The starting design is an antibody Fv modelled against an EthD family reductase from a Dehalococcoidia bacterium. Structures and outcomes alike are computed here, and no affinity has been measured.

Target: MLTDMKCLFVVMMDIDEDKEADFNRVYDEEHIPILLQVPGVIDAARFKTSTEGAPKYVAIYEVENADVPESDAFREASDIGEWAPKIRPFTKNRSRIIYERI

Starting design: VH: QVQLPESGPRLVKPSETLSLTCSVSGESPYHEYLSNTWIRQHPGKGLEWIGNIHYNGSTNYSPSLKTRLTISIDTSKNQFYLRLNSATAADTAVYYCARAWVGRLRSKYYYETMFVWGQGTTVTVSS VL: DIVMTQSPLSLPVTPGEPASISCRSSQSLVSSVGFILLDWYLQKPGQSPQLLIYLVSVRFSGVPDRFSGSGSGTYFTLKISRVEAEDVGVYYCMQSLQFPPTFGQGTKVEIK

Predicted starting complex, target first:
């Protein structure tokens, strides 16, 4: 339930058009499933926008607290598999923002 | 599209050194989360992890083989090597090389997943 | 070393039906940072092994969605929802939590 969420980790980025298919496949089939195994990651979903001036893609993670995205487990999970060698070098306009419930 | 053909002598005499080469081809660059790994399979048996080497030259060896085993890499040729000294009939197996994802060097846990395997080469140790 | 025990060792199957293979570890495969370090490999007849599933449940690129992995702690399952003839071969689980990595003894899946 949205009303029960305590903390969000929001990651936005763009990707080169010729890498977009691989980006979406690896993100959804590998990267998100791996990050969901990290202690303190509760749920995750990805969205896209057609709004000009914003990064096209966002991944939203519900996390237990603001320390989770900074944990060794989260950092190590983000490097596993195809993401780091095949996808990450082609990502652009990345932002990583932690939001806590008021 | 990474390929890992293994090569070397198929017959080795007891007490001699078993030497194999794995040639790496394809578009994969060296990366701190990648290793080159040797695995073997004895006749009619399952798989046995032998050892690996990271792009920075550091190695991990199976404790049962450690005293006889050397794994090395030549980055200019995109090759990595297995040497197993003092071969016995117990070393008869199919030898595979593989590329694996590994954990950070500073991690408190081990981690290895072999995502690409070579075709394998059969080595017989016999007089 | 962590001992990996597979069951059954031989699994005759009928195409179109489900299949299930289990793997037990002699100790927990949960890493100090929370990952569960259990992989599945398939060795088809006359071929080298290939990765199917890693970290318990993550399918490797190109692996059909009829393959799924699950499990916790020391007990893990690979399921094939509808077996196809190309799925025959020997399935291995492997742990990589504790050095050295160790494999299960294999489960031979064949058409009956």
């Amino acid at each position: 339930m949205l009303t029960d969420m305590k903390c969000l980790f929001v990651v936005m980025m763009d990707i080169d058009e010729d890498k977009e298919a691989d980006f979406n496949r690896v993100y959804d089939e590998e990267h998100i499933p791996i990050l969901l195994q990290v202690p303190g990651v509760i749920d995750a979903a990805r969205f896209k926008t057609s709004t000009e001036g914003a990064p096209k893609y966002v991944a939203i993670y519900e996390v237990e607290n603001a320390d989770v995205p900074e944990s060794d487990a989260f950092r190590e999970a983000s490097d596993i598999g195809e993401w780091a060698p095949k996808i990450r070098p082609f990502t652009k306009n990345r932002s990583r923002i932690i939001y806590e419930r008021i | 599209q990474v390929q890992l053909p293994e090569s070397g002598p198929r017959l080795v005499k007891p007490s001699e050194t078993l030497s194999l080469t794995c040639s790496v081809s394809g578009e994969s660059p060296y990366h701190e989360y990648l290793s080159n790994t040797w695995i073997r399979q004895h006749p009619g048996k399952g798989l046995e992890w032998i050892g690996n080497i990271h792009y920075n030259g550091s190695t991990n060896y199976s404790p049962s083989l450690k005293t006889r085993l050397t794994i090395s890499i030549d980055t200019s040729k995109n090759q990595f090597y297995l040497r197993l000294n003092s071969a016995t009939a117990a070393d008869t197996a199919v030898y595979y090389c593989a590329r694996a994802w590994v954990g950070r060097l500073r991690s408190k846990y081990y981690y290895e997943t072999m995502f690409v395997w070579g075709q394998g080469t059969t080595v017989t140790v016999s007089s | 070393d962590i001992v990996m025990t597979q069951s059954p060792l031989s699994l005759p199957v009928t195409p179109g039906e489900p299949a299930s293979i289990s793997c037990r570890s002699s100790q927990s495969l949960v890493s100090s940072v929370g990952f569960i370090l259990l992989d599945w490999y398939l060795q088809k007849p006359g071929q080298s092994p290939q990765l199917l599933i890693y970290l318990v449940s993550v399918r490797f690129s190109g692996v059909p969605d009829r393959f799924s992995g699950s499990g916790s702690g020391t007990y893990f399952t690979l399921k094939i929802s509808r077996v196809e003839a190309e799925d025959v071969g020997v399935y291995y689980c492997m742990q990589s939590l504790q050095f050295p990595p160790t494999f299960g003894q294999g489960t031979k899946v064949e058409i009956k």

Numbering runs sequentially along each chain. The heavy-chain CDR-H1 and CDR-H3 loops cover the acidic stretch from target Glu76 to Pro85. Light-chain Phe35 lies between target Gln37 and Ala77, while light-chain Leu55 touches target Ile34 and Ile80. Each design modifies the best one so far, the parent, and is compared with it.

With heavy-chain Leu34→Tyr + Arg104→Ile + Phe115→His and light-chain Val33→Thr, predicted affinity increases greatly. Tyr34 in CDR-H1 reaches target Pro85, and His115 in CDR-H3 hydrogen-bonds to target Glu82, where neither predecessor made steady contact. Thr33 in CDR-L1 keeps valine's contact with target Ala73 and adds a hydrogen bond to Glu76. These gains may outweigh the loss of Arg104's salt bridge to target Asp79, though no replacement can be credited alone. This becomes the parent.

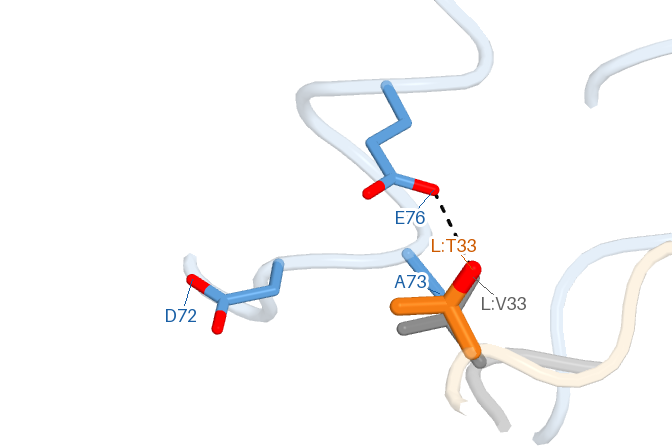
Light-chain Val33→Thr beside target Asp72, Ala73 and Glu76, with the old side chain gray, the new one orange and the target blue. In every panel, a dashed line is a polar contact in that particular model; the discussion ignores those that don't recur across predictions.

Heavy-chain Tyr33→Arg and light-chain Tyr54→Asp together are predicted to impair binding. Arg33 in CDR-H1 forms salt bridges with target Glu76 and Asp79 but gives up the ring's contact with Ala84. At framework position 54, aspartate loses tyrosine's contact with target Ile34 and hydrogen bond to Glu30, whose charge may repel it. The parent stays.

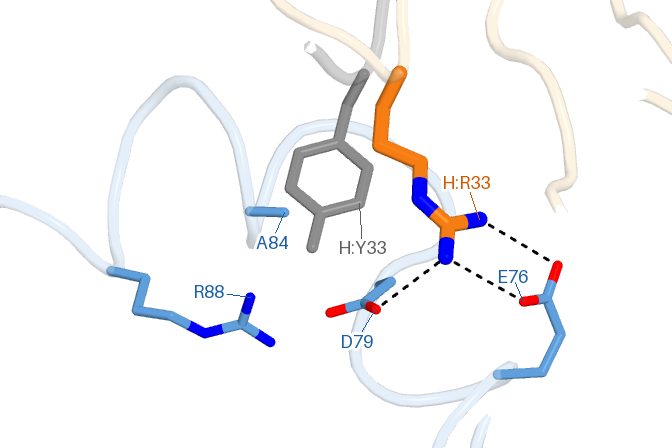
Heavy-chain Tyr33→Arg with target Glu76, Asp79, Ala84 and Arg88.

For heavy-chain Tyr34→His and light-chain Leu55→Ile, predicted affinity decreases. His34 still meets target Pro85. Ile55 in CDR-L2 keeps the backbone hydrogen bond to target Gln37 but no longer reaches Ile80, perhaps because it branches closer to the backbone. Heavy-chain Trp101 also loses its hydrogen bond to target Glu82. Neither replacement is kept.

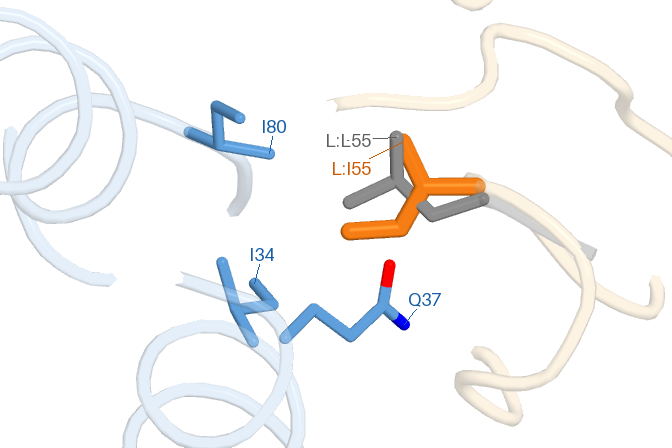
Light-chain Leu55→Ile with target Ile34, Gln37 and Ile80.

Combining heavy-chain Leu105→Ser with light-chain Val58→Ile is predicted to improve binding. In CDR-H3, serine offers target Glu76 a hydrogen bond in place of leucine's nonpolar contact, a plausible match for a carboxylate. In CDR-L2, the larger Ile58 covers target Pro33 as well as Ile34. Both carry forward.

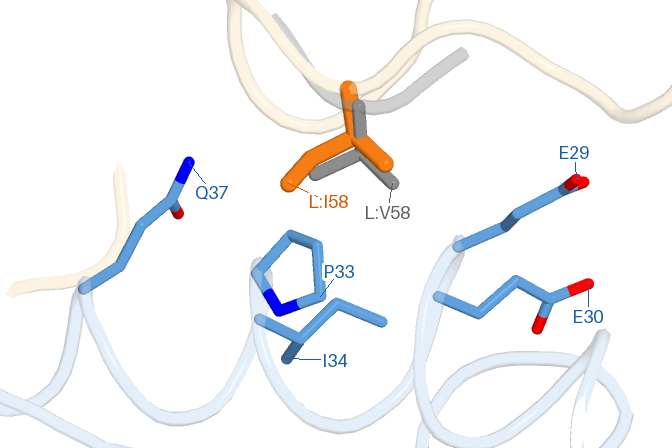
Light-chain Val58→Ile with target Glu29, Glu30, Pro33, Ile34 and Gln37.

After heavy-chain Tyr33→Phe + Tyr111→Leu, predicted affinity increases. Phe33 rests against target Asp79 and Ala84 without tyrosine's hydrogen bond to Asp79, and Leu111 in CDR-H3 preserves the hydrophobic contact with target Ile80. These contacts do not explain the gain, which may come from a rearrangement nearby: heavy-chain Arg99 forms a salt bridge with target Glu82 as His115 lets go of it. This is the new parent.

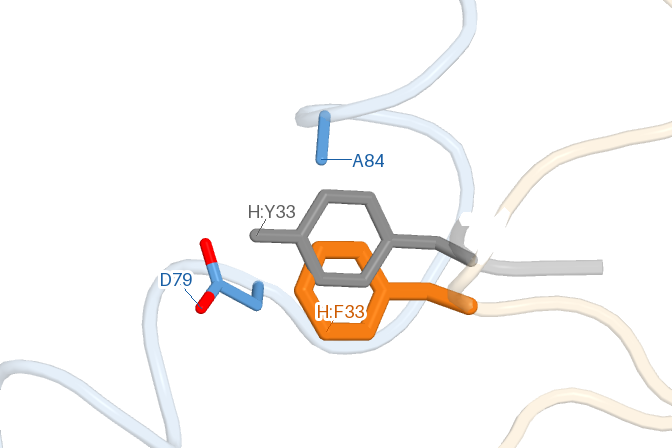
Heavy-chain Tyr33→Phe with target Asp79 and Ala84.

Heavy-chain Phe33→Leu with light-chain Phe35→Leu + Ile58→Thr + Ser61→Arg is predicted to impair binding severely. The smaller side chains cover less: Leu33 loses target Ala84, Leu35 loses Val38 and Ala73, and Thr58 only grazes the helix around Ile34. Arg61 trades serine's hydrogen bond to target Glu29 for a position near Arg25, a like charge. Any of these could contribute, and all are dropped.

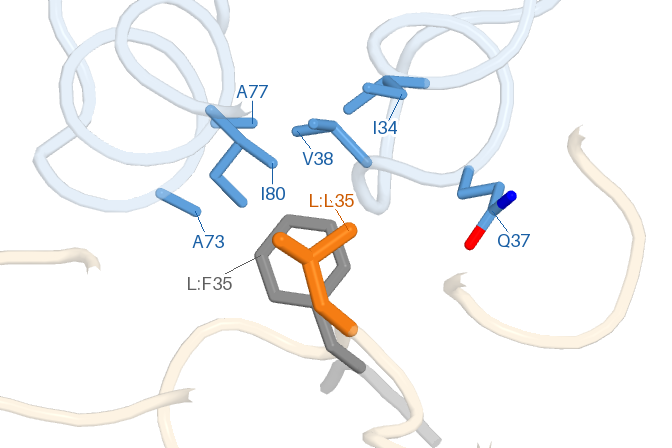
Light-chain Phe35→Leu with target Ile34, Gln37, Val38, Ala73, Ala77 and Ile80.

Under heavy-chain His31→Tyr + Tyr34→Met + Ile104→Gly + Ser105→Thr, predicted affinity decreases sharply. Tyr31 keeps target Pro85 but loses Ala84. In the parent, Tyr34 now hydrogen-bonds to target Glu82, which methionine does not, and the Arg99 salt bridge disappears too. Thr105 loses serine's bond to target Glu76, while position 104 had little contact to lose. Weaker anchoring at Glu82 is a plausible cause. The parent stands.

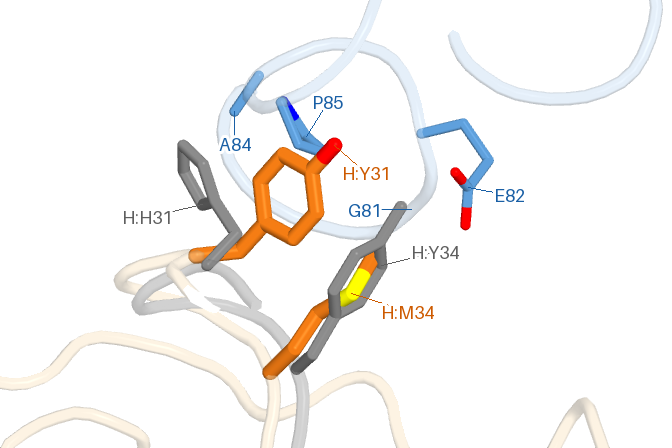
Heavy-chain Tyr34→Met + His31→Tyr with target Gly81, Glu82, Ala84 and Pro85.

Heavy-chain Ile104→Tyr + Ser105→Tyr leaves predicted affinity about the same. Tyr104 remains on the fringe. Tyr105 exchanges the hydrogen bond to target Glu76 for one to Asp72 and lies along Arg75 and Glu76. This part of CDR-H3 seems to accommodate bulk without profiting from it, and the pair is not adopted.

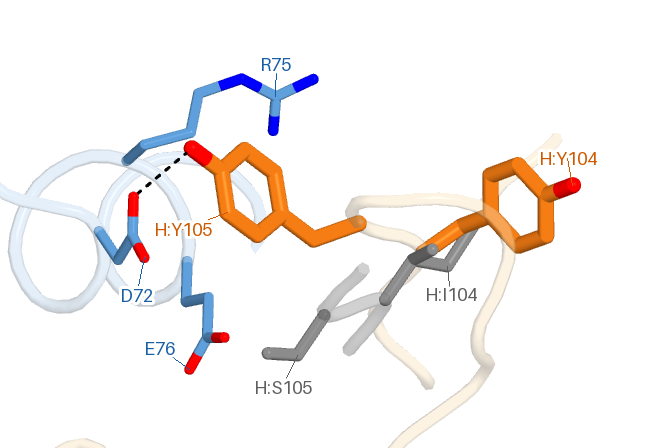
Heavy-chain Ser105→Tyr + Ile104→Tyr with target Asp72, Arg75 and Glu76.

Heavy-chain Phe33→Asn + Val102→Trp with light-chain Thr33→Leu + Leu55→His brings a large decrease in predicted affinity. Asn33 hydrogen-bonds to the backbone of target Asp79 but loses the ring's packing, and Trp102 finds no steady partner. Light-chain Leu33 adds contact with target Glu76, while His55 gains a hydrogen bond to Gln37 and touches Ile80 but leaves Ile34. The new polar bonds apparently do not repay the lost packing, so the parent remains.

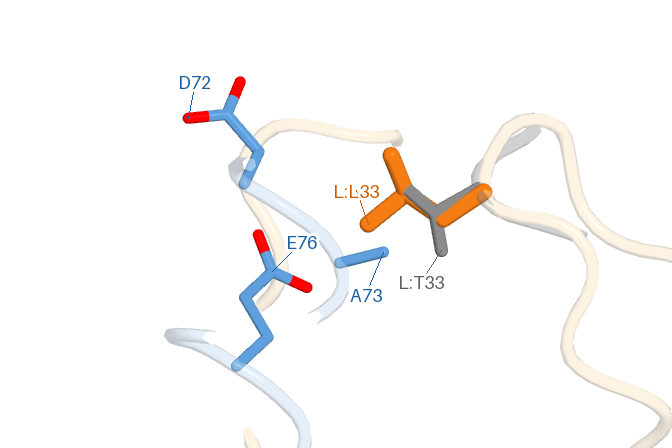
Light-chain Thr33→Leu with target Asp72, Ala73 and Glu76.

Heavy-chain Phe33→Leu + Gly103→Ala + Tyr110→Lys and light-chain Leu55→Glu are predicted to impair binding greatly. The complex cannot be placed reliably, so its contacts are unknown. Gly103 and Tyr110 had little or no hold on the target. Removing the ring at 33 and putting a charge where Leu55 met target Ile34 are therefore likelier causes, though loop shape may matter too. Nothing is retained.

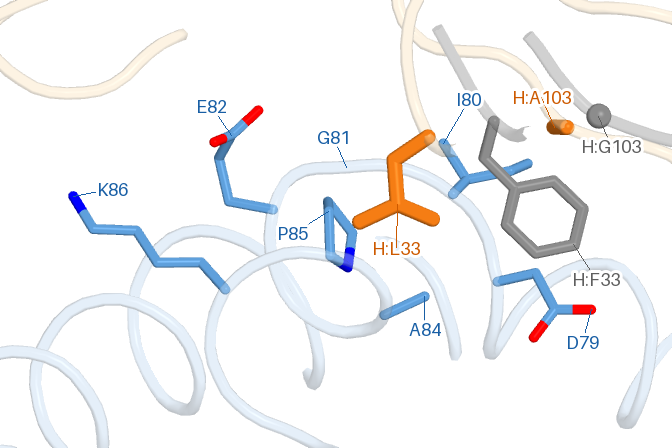
Heavy-chain Phe33→Leu + Gly103→Ala laid onto the parent's pose, with target Asp79 through Lys86.

With heavy-chain Phe33→Met and light-chain Ser57→Thr, predicted affinity is essentially unchanged. Met33 keeps target Asp79 but not Ala84, and Thr57 in CDR-L2 turns a glancing contact with target Gln37 into a hydrogen bond. Flexible methionine may stand in for the ring, or the two changes may cancel. The parent is kept.

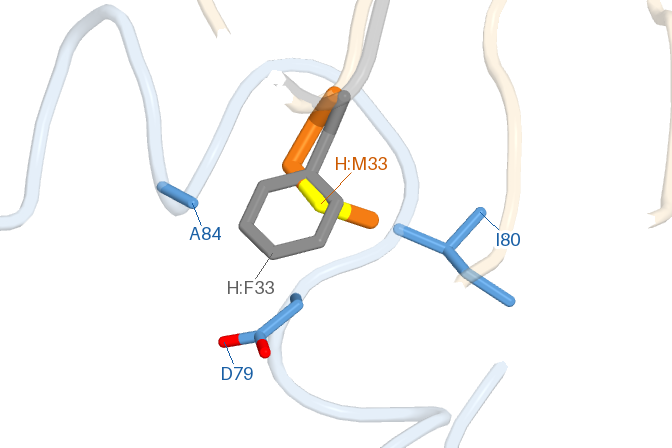
Heavy-chain Phe33→Met with target Asp79, Ile80 and Ala84.

Pairing heavy-chain Phe33→Ile with light-chain Leu55→Val is predicted to impair binding badly. Ile33 leaves target Asp79 and Ala84 for Pro85. The shorter Val55 loses both target Ile34 and the backbone bond to Gln37, and heavy-chain Tyr34 comes away from target Glu82, suggesting a shifted pose. The pair is discarded.

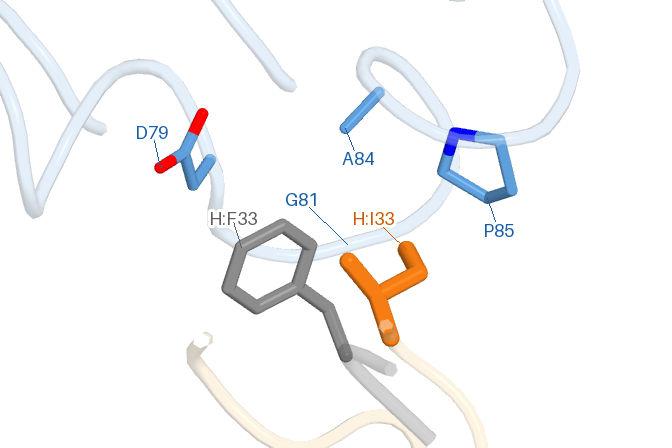
Heavy-chain Phe33→Ile with target Asp79, Gly81, Ala84 and Pro85.

For heavy-chain Phe33→Leu + Tyr34→Gly + Leu111→Ile and light-chain Ile58→His, predicted affinity decreases steeply. No dependable pose emerges to show why. All of these positions touch the target in the parent, and glycine removes the side chain that met target Glu82 and Pro85. The parent is unchanged.

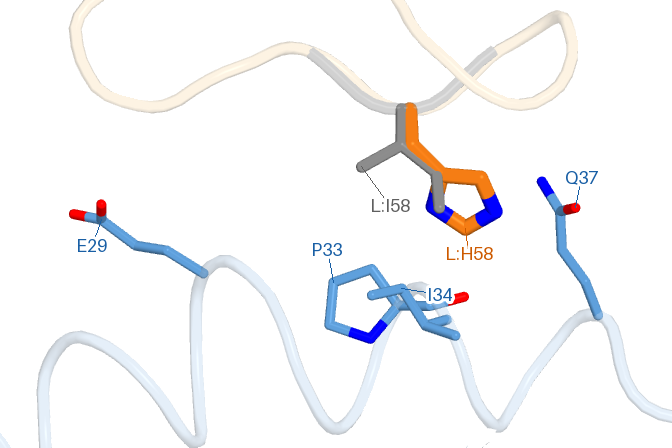
Light-chain Ile58→His laid onto the parent's pose, with target Glu29, Pro33, Ile34 and Gln37.

Heavy-chain Phe33→Leu with light-chain Leu55→Val is predicted to impair binding heavily. Leu33 holds target Asp79 but not Ala84. Val55 again loses target Ile34 and the bond to Gln37, and heavy-chain Tyr34 again leaves target Glu82. The resemblance to the Ile33 design points toward the shared Val55, although both designs also lack Phe33. Neither replacement is kept.

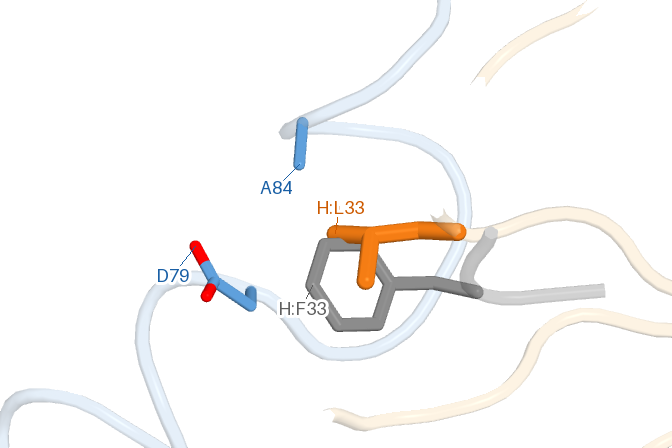
Heavy-chain Phe33→Leu with target Asp79 and Ala84.

The best design overall is the one that introduced heavy-chain Tyr33→Phe + Tyr111→Leu. It also carries heavy-chain Leu34→Tyr + Arg104→Ile + Leu105→Ser + Phe115→His and light-chain Val33→Thr + Val58→Ile. Its interface is confidently modelled, and its predicted affinity is far above that of the start.

Final design: VH: QVQLPESGPRLVKPSETLSLTCSVSGESPYHEFYSNTWIRQHPGKGLEWIGNIHYNGSTNYSPSLKTRLTISIDTSKNQFYLRLNSATAADTAVYYCARAWVGISRSKYYLETMHVWGQGTTVTVSS VL: DIVMTQSPLSLPVTPGEPASISCRSSQSLVSSTGFILLDWYLQKPGQSPQLLIYLVSIRFSGVPDRFSGSGSGTYFTLKISRVEAEDVGVYYCMQSLQFPPTFGQGTKVEIK

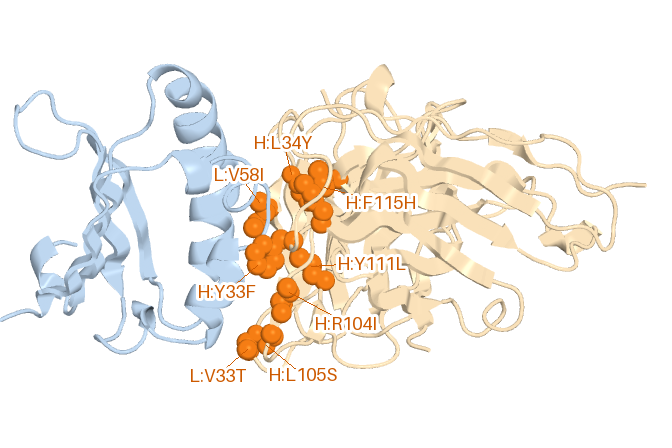
The final complex, with the target pale blue, the binder pale orange and side chains that differ from the start as orange spheres.

The predictions favor a binder that covers the target's nonpolar patches and supplies partners for its glutamates. On the heavy chain, that means Tyr34, Arg99 and Trp101 around target Glu82, Phe33 over Asp79 and Ala84, Leu111 against Ile80, and a hydrogen-bonding residue such as Ser105 near Glu76. On the light chain, it means aromatic Phe35 between target Val38 and Ala73, hydrophobic Tyr54, Leu55 and Ile58 around Ile34, and small, polar Ser61 by Glu29.

Replacements were only tried in combination, so the cautions are inferences. The predictions disfavor branched aliphatic, small polar or charged residues at heavy-chain 33, and every substitute tried for heavy-chain Tyr34 or light-chain Leu55. They also argue against an acid near target Glu30 or a base near Arg25, and against trading established packing for an extra hydrogen bond or salt bridge.